# Tuning a nanobody against a sigma factor domain

A phenylalanine near the target's C-terminus offers a binder an aromatic ring within a largely helical site. The target is an RNA polymerase sigma factor 70 region 4 type 2 domain-containing protein from Erysipelotrichales.

Target sequence: MEWREEKILVKGIFEEKRSLDGIILLFRNIDQKTLLNSQIALIERHKNLEIIIETCLSALGKQEQKIIKLSYNEGLTNYNLSEALNISERSVATYKRDATIKFAKMIKIFLGLLD

Starting nanobody: EVQLLESGGGEVQPGGSLRLSCAASGFTISSYTMSWYRQAPGKQREWVSVINRDGSIGYAESVKGRFTISRDNAKNTLYLQMSSLRAEDTAVYYCARQNSLNRPGPLFSWGQGTLVTVKP

Co-folded model of the target and the binder:
Amino acid sequence: MEWREEKILVKGIFEEKRSLDGIILLFRNIDQKTLLNSQIALIERHKNLEIIIETCLSALGKQEQKIIKLSYNEGLTNYNLSEALNISERSVATYKRDATIKFAKMIKIFLGLLD
Amino acid sequence: EVQLLESGGGEVQPGGSLRLSCAASGFTISSYTMSWYRQAPGKQREWVSVINRDGSIGYAESVKGRFTISRDNAKNTLYLQMSSLRAEDTAVYYCARQNSLNRPGPLFSWGQGTLVTVKP
């Protein structure tokens, strides 16, 4: 697969975000001054990850942003995307591949992984 | 100790050009990922451009082809050359040093900003 490394990187970023989304939801009813240091660190990590994701998305066009979010954050299949966007699954696969490569490049810049 | 001081903002006609500067002190600019952000009145802060330690550069889609980020390591200064300015580019522009992604705390250290106004 010509974009396997990019797909793994992007999938991993959104998997961490979803995990943190769930964890942070558990903290929403806790008074801020009673939070544990470990809980504060998770809240900060979640905020920083959201900033990185939104920053890297802003390097993409609006349709590319939508495809990345729906695919990796919402978990829509190529079939679901083809129905939502009223295009073929083949067109979805092409747009998703191109958007994923572009997004992964931006992630690498912010993480210091690109030479 | 860490200071970021933006300058070069001002009023400009549509289609005009400006060069923003960010003088850094208390750290070596080439050792950090550096970014420009902007915030228009009533809007969320948005990313504009980034330069990584190794010189890799990225731009927001809305500014690609019109803005150029650069740095002068000898002067410890980050630049943003803006051309073909539009009304939607009106904002306070902030220089940002990226802090460690692997530690708790704020992601960026910020300057105070410099105002760019593109007249209608």
């Amino acid at each position: 697969m010509e974009w396997r490394e990019e797909k793994i990187l992007v999938k991993g970023i959104f998997e961490e975000k979803r995990s943190l989304d769930g964890i942070i939801l558990l903290f929403r009813n806790i008074d801020q001054k009673t939070l544990l240091n470990s809980q504060i660190a998770l809240i900060e990590r979640h905020k920083n990850l959201e900033i990185i994701i939104e920053t890297c998305l802003s390097a993409l066009g609006k349709q590319e942003q939508k495809i990345i979010k729906l695919s990796y954050n919402e978990g829509l299949t190529n079939y679901n995307l083809s129905e939502a966007l009223n295009i073929s699954e083949r067109s979805v696969a092409t747009y998703k591949r191109d958007a994923t490569i572009k997004f992964a490049k931006m992630i690498k810049i912010f993480l210091g992984l690109l030479d | 100790e860490v200071q970021l001081l933006e300058s070069g903002g001002g009023e400009v006609q549509p289609g005009g050009s400006l060069r923003l500067s960010c003088a850094a002190s208390g750290f070596t600019i080439s050792s950090y990922t550096m970014s420009w952000y902007r915030q228009a009145p009533g809007k969320q802060r948005e990313w504009v451009s980034v330069i990584n330690r190794d010189g890799s550069i990225g731009y927001a889609e809305s500014v690609k082809g019109r803005f150029t980020i650069s740095r002068d390591n000898a002067k410890n200064t980050l630049y943003l050359q803006m051309s073909s300015l539009r009304a939607e580019d009106t904002a306070v522009y902030y220089c940002a040093r990226q802090n460690s992604l692997n530690r708790p705390g704020p992601l960026f250290s910020w300057g105070q900003g410099t105002l760019v106004t593109v007249k209608p």

All structures and binding changes here come from computation, not experiment. Numbering is sequential along each chain, with no antibody scheme. Each round edits the parent sequence, meaning the best design so far, and only improvements carry forward.

## Round 1: Leu107Trp

Leu107, in CDR3, rests against target Asn48, Ile51 and Ile52. Following Leu107Trp, the predicted complex is far less stable. No reliable binding pose emerges, possibly because the indole is too large for this spot.

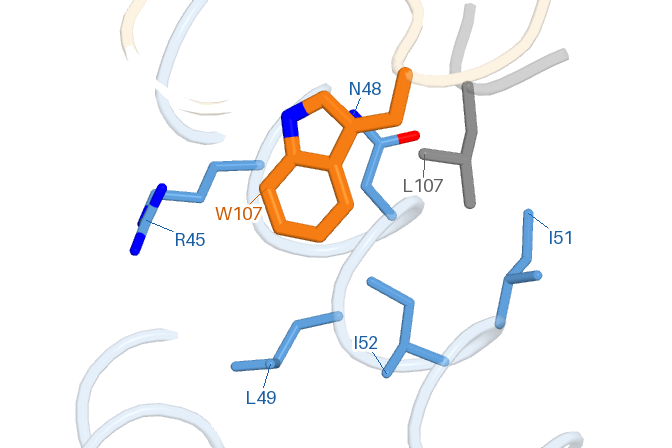
Leu107Trp near target Asn48, Ile51 and Ile52, with the old side chain gray, the new one orange and target residues blue. Here and below, any dashes link polar atoms that lie close in one sampled model; some don't hold up in repeat predictions, and the text doesn't count them.

## Round 2: Asp54Lys

Asp54, in CDR2, only grazes target Leu114. The modeled complex suggests that Asp54Lys tightens binding, so it joins the parent sequence. Lysine lies against that leucine, although binder Leu101 loses target Leu111. Removing a negative charge near target Asp115 may relieve repulsion.

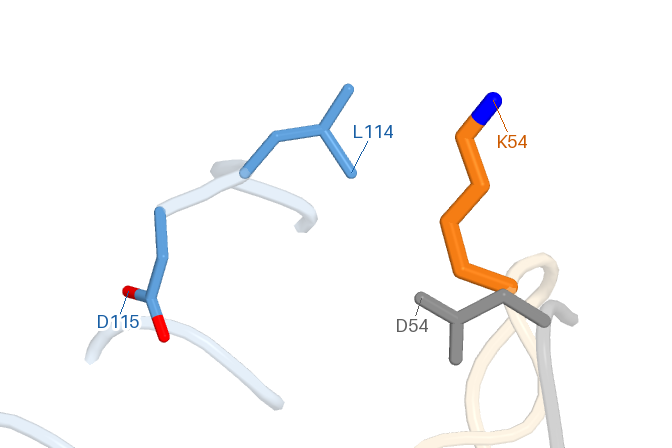
Asp54Lys beside target Leu114 and Asp115.

## Round 3: Leu107Asn

A polar amide replaces the CDR3 leucine touching target Asn48, Ile51 and Ile52. Predicted binding suffers. Asparagine hydrogen-bonds to target Asn48 but leaves both isoleucines, and the bond apparently cannot repay the lost hydrophobic contact.

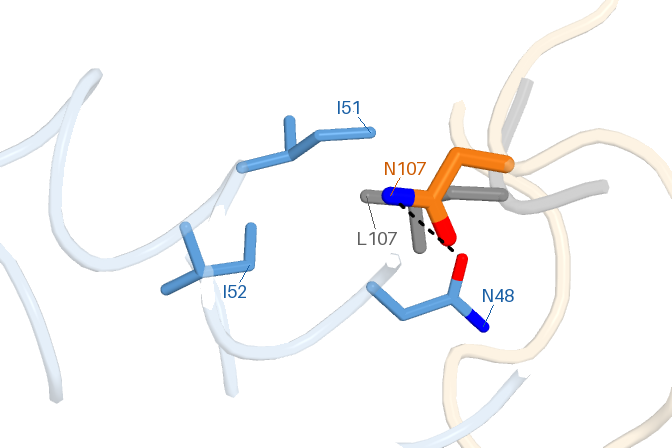
Leu107Asn with target Asn48, Ile51 and Ile52.

## Round 4: Gly105Thr

The backbone of CDR3 Gly105 hydrogen-bonds to target Glu44 and Asn48. Following Gly105Thr, the modeled complex is about equally stable, so glycine stays. The bond to Glu44 disappears while binder Leu101 regains target Leu111, perhaps an even trade.

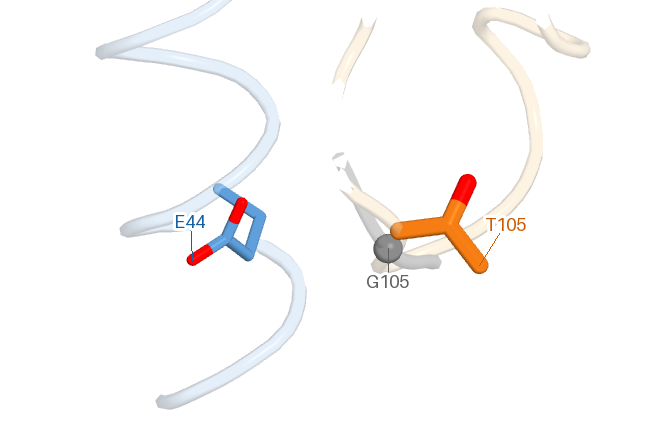
Gly105Thr beside target Glu44.

## Round 5: Thr33Leu

Thr33, in CDR1, brushes target Ile109. The model suggests that leucine leaves binding essentially unchanged, and threonine stays. Leucine reaches target Ile109 and Phe110, and binder Leu101 recovers target Leu111, but binder Lys54 loses target Leu114, which may offset the gains.

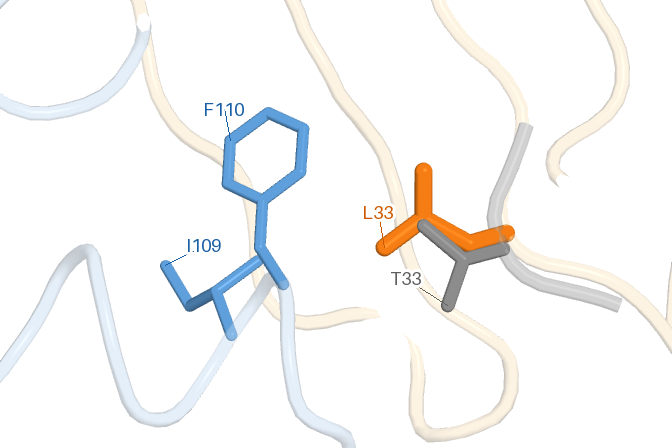
Thr33Leu near target Ile109 and Phe110.

## Round 6: Leu107His

An imidazole replaces the CDR3 leucine against target Asn48, Ile51 and Ile52. Computed binding suffers badly. Histidine keeps Asn48 and Ile52, with a backbone hydrogen bond to the former, but misses Ile51. A flat, polar ring probably fits this patch poorly.

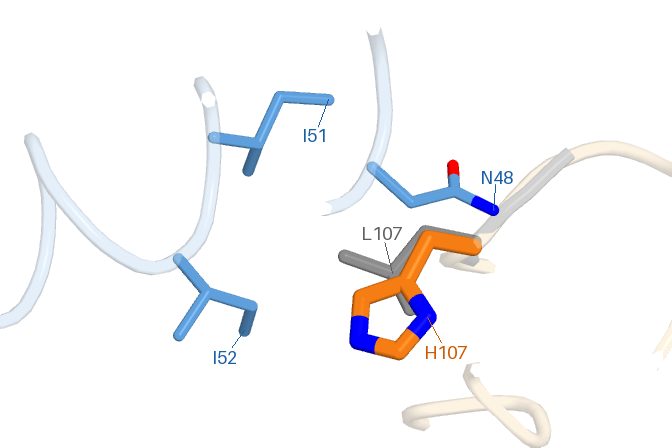
Leu107His among target Asn48, Ile51 and Ile52.

## Round 7: Gln98Phe

Gln98, in CDR3, hydrogen-bonds to the backbone of target Phe110. Following Gln98Phe, the predicted complex is more stable, and the edit is kept.

The ring contacts target Phe110 and Leu111, while binder Thr33 takes over the backbone bond and also touches Phe110. The likely benefit is burying hydrophobic surface while the target backbone still has a polar partner.

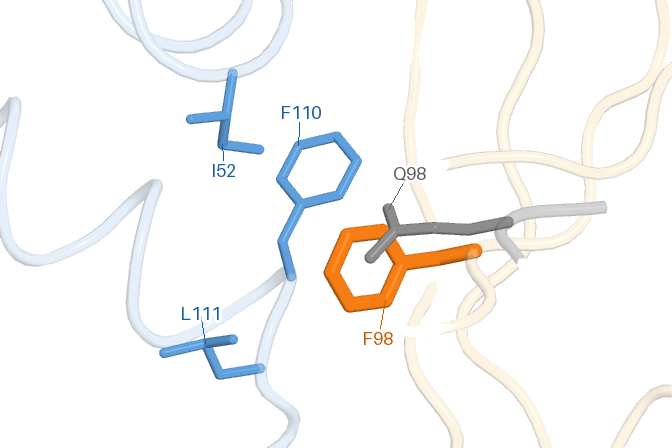
Gln98Phe with target Ile52, Phe110 and Leu111.

## Round 8: Ser100Tyr

Ser100, in CDR3, has no consistent partner on the target. The modeled complex suggests that Ser100Tyr greatly loosens binding. Tyrosine merely skims target Phe110 and Leu111, which does not explain the loss; its bulk might disturb the loop.

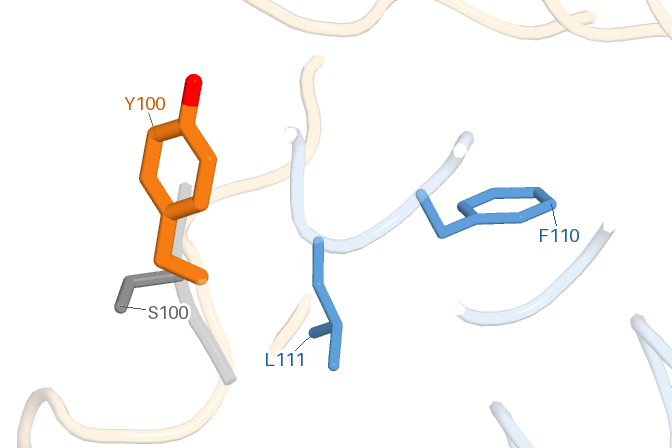
Ser100Tyr near target Phe110 and Leu111.

## Round 9: Lys54Gly

In the current parent sequence, CDR2 Lys54 lies against target Asp115. With glycine there, predicted binding is largely unaffected, and lysine stays. Glycine hardly reaches the aspartate, so the earlier gain at this position may owe more to removing an acid than to adding lysine.

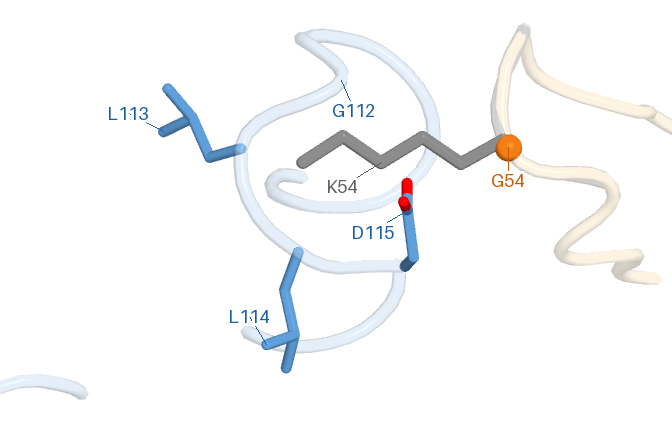
Lys54Gly alongside target Gly112, Leu113, Leu114 and Asp115.

## Round 10: Asn52Leu

Asn52, in CDR2, touches target Ile109 and hydrogen-bonds to its backbone. Following Asn52Leu, the computed complex is much less stable. The nanobody cannot be placed with confidence. Leucine is similar in size, which points to the missing polar amide as the cause.

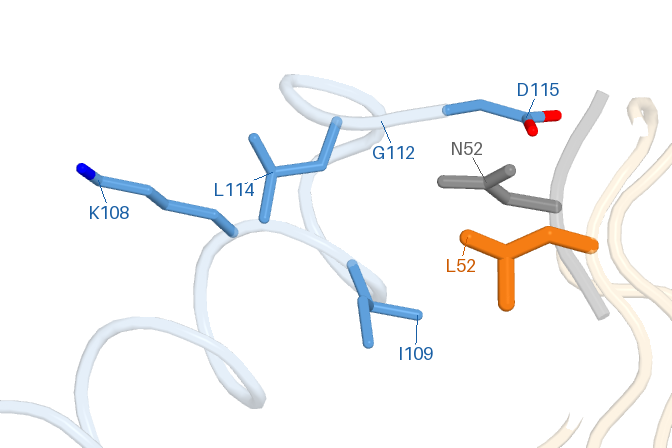
Asn52Leu near target Lys108, Ile109 and Gly112.

## Round 11: Phe98Tyr

This edit adds a hydroxyl to the CDR3 ring contacting target Phe110 and Leu111. The model suggests looser binding than for the parent sequence. Both contacts survive, but binder Leu101 loses target Ile52 and binder Leu107 loses its backbone bond to target Asn48. Accommodating the hydroxyl may shift the loop.

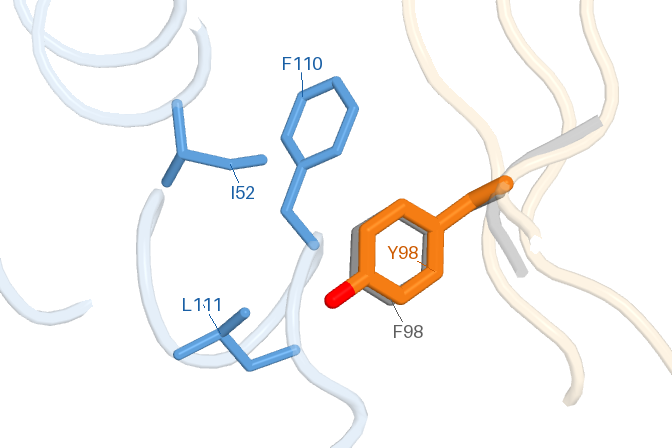
Phe98Tyr with target Ile52, Phe110 and Leu111.

## Round 12: Phe108Ser

Phe108, in CDR3, bridges target Ile51 and Phe110. With serine, predicted binding suffers severely. The small side chain makes no lasting contact, binder Phe98 loses target Leu111, and binder Glu61 loses its backbone bond to target Ser58. The ring probably both covers hydrophobic surface and braces the interface.

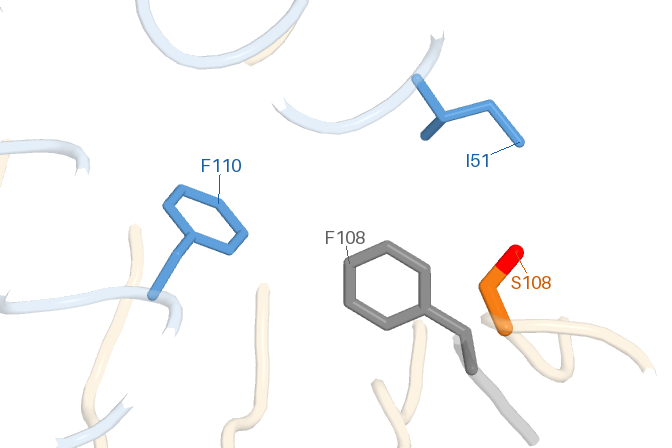
Phe108Ser beside target Ile51 and Phe110.

## Round 13: Asn52Asp

A carboxylate replaces the CDR2 amide bonded to the backbone of target Ile109. Following this edit, the modeled complex is far less stable. Aspartate still touches Ile109 but loses the bond, and binder Thr33 switches its own bond from target Phe110 to Ile109. Since the shape hardly changes, the position likely needs a hydrogen-bond donor, and the charge may add a penalty.

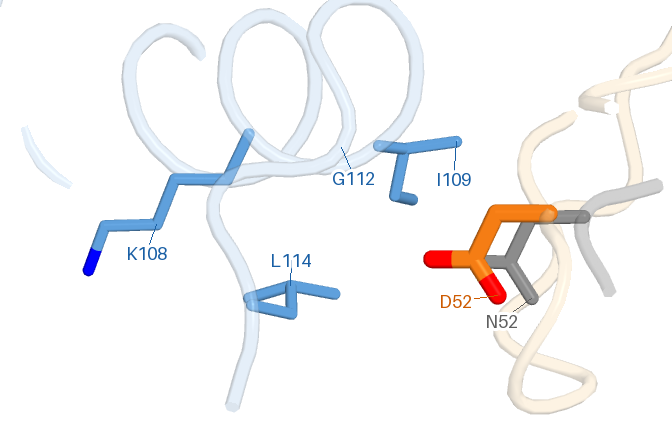
Asn52Asp near target Lys108, Ile109 and Gly112.

## Round 14: Val50Leu

Val50, in CDR2, sits against target Ile109 and Phe110. The modeled complex suggests that Val50Leu loosens binding. Leucine trades target Ile109 for Met106, and binder Thr33 and Trp47 stop pressing against target Phe110. The longer side chain seems to crowd its neighbors.

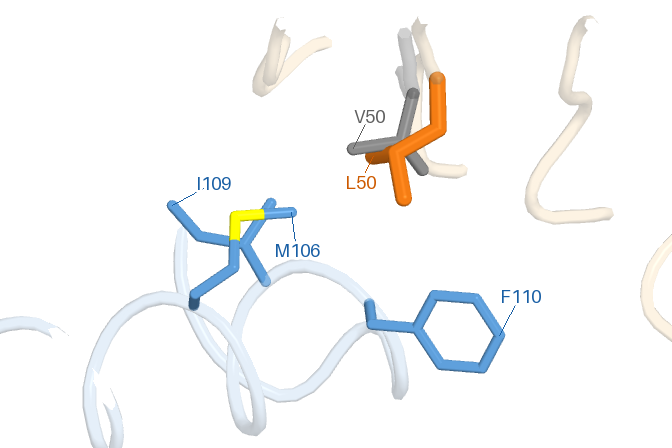
Val50Leu with target Met106, Ile109 and Phe110.

## Round 15: Asn52Trp

An indole replaces the CDR2 asparagine that bonds to the backbone of target Ile109. Predicted binding suffers heavily, and no dependable pose is found. Tryptophan can donate a hydrogen bond, but presumably has the wrong size and geometry to do so here.

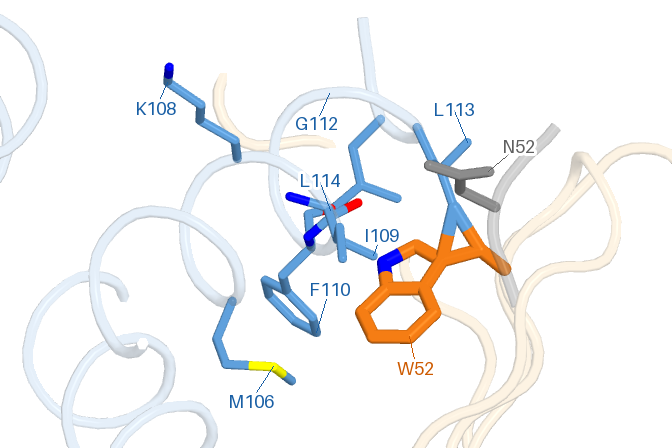
Asn52Trp amid target Ile109, Phe110, Gly112 and Leu114.

## Round 16: Asn102Thr

Asn102, in CDR3, makes only glancing contact with target Arg45. Following Asn102Thr, the predicted complex is more stable, and the edit is kept.

Threonine's contact is just as faint. Elsewhere, binder Arg53 bonds to the backbone of target Gly112 and binder Glu61 meets target Leu60. Both contacts also appear with the unfavorable Val50Leu, so they do not clearly explain the gain.

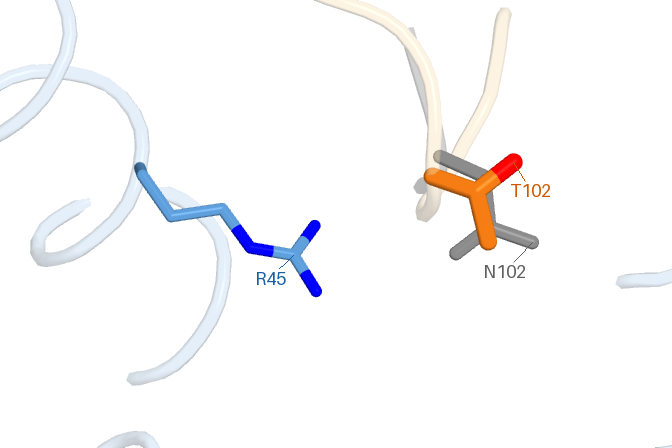
Asn102Thr beside target Arg45.

## Round 17: Phe98Leu

An aliphatic side chain replaces the CDR3 ring on target Phe110 and Leu111. The model suggests that this sharply loosens binding. Leucine holds only Phe110, and binder Val50, Ser56 and Leu107 also lose interactions. Hydrophobicity alone seems insufficient without the ring's reach.

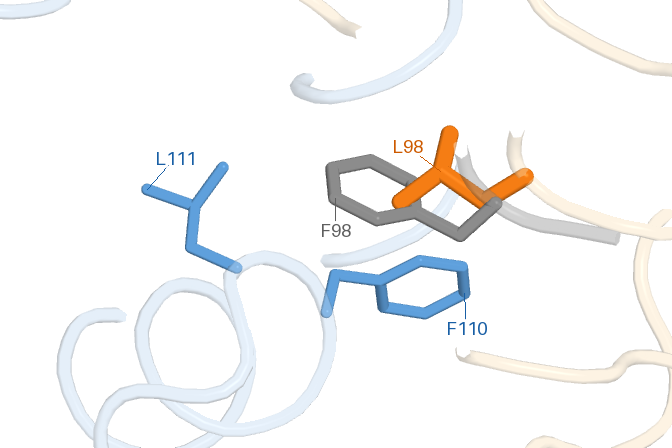
Phe98Leu near target Phe110 and Leu111.

## What this target wants

The best design combines Asp54Lys + Gln98Phe + Asn102Thr. Its interface is modeled with confidence, and it is predicted to bind far better than the starting nanobody.

Final sequence: EVQLLESGGGEVQPGGSLRLSCAASGFTISSYTMSWYRQAPGKQREWVSVINRKGSIGYAESVKGRFTISRDNAKNTLYLQMSSLRAEDTAVYYCARFNSLTRPGPLFSWGQGTLVTVKP

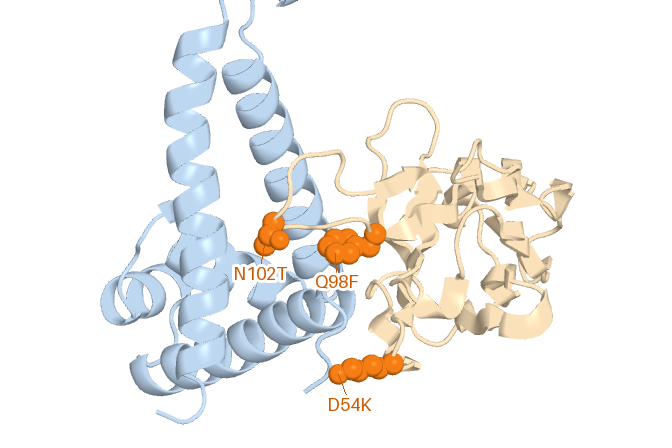
The final complex, with the target pale blue, the binder pale orange and the side chains from Asp54Lys + Gln98Phe + Asn102Thr as orange spheres.

The predictions favor closely fitted hydrophobic side chains over target Phe110, Leu111, Ile51 and Ile52. On the binder, that means phenylalanine at 98 and 108, leucine at 107 and a compact valine at 50. Every tested departure from these residues, whether in size or polarity, fares worse.

They also favor polar partners for the target backbone at Ile109 and Phe110, above all binder Asn52, where leucine, aspartate and tryptophan all cost heavily. Framework Tyr37, Trp47 and Glu61 contact the target stretch from Thr55 to Leu60, though no edit tests them.

At the binder's periphery, the models prefer threonine to asparagine at 102 and tolerate Thr33Leu and Gly105Thr. They argue against aspartate at 54 and a bulky tyrosine at 100.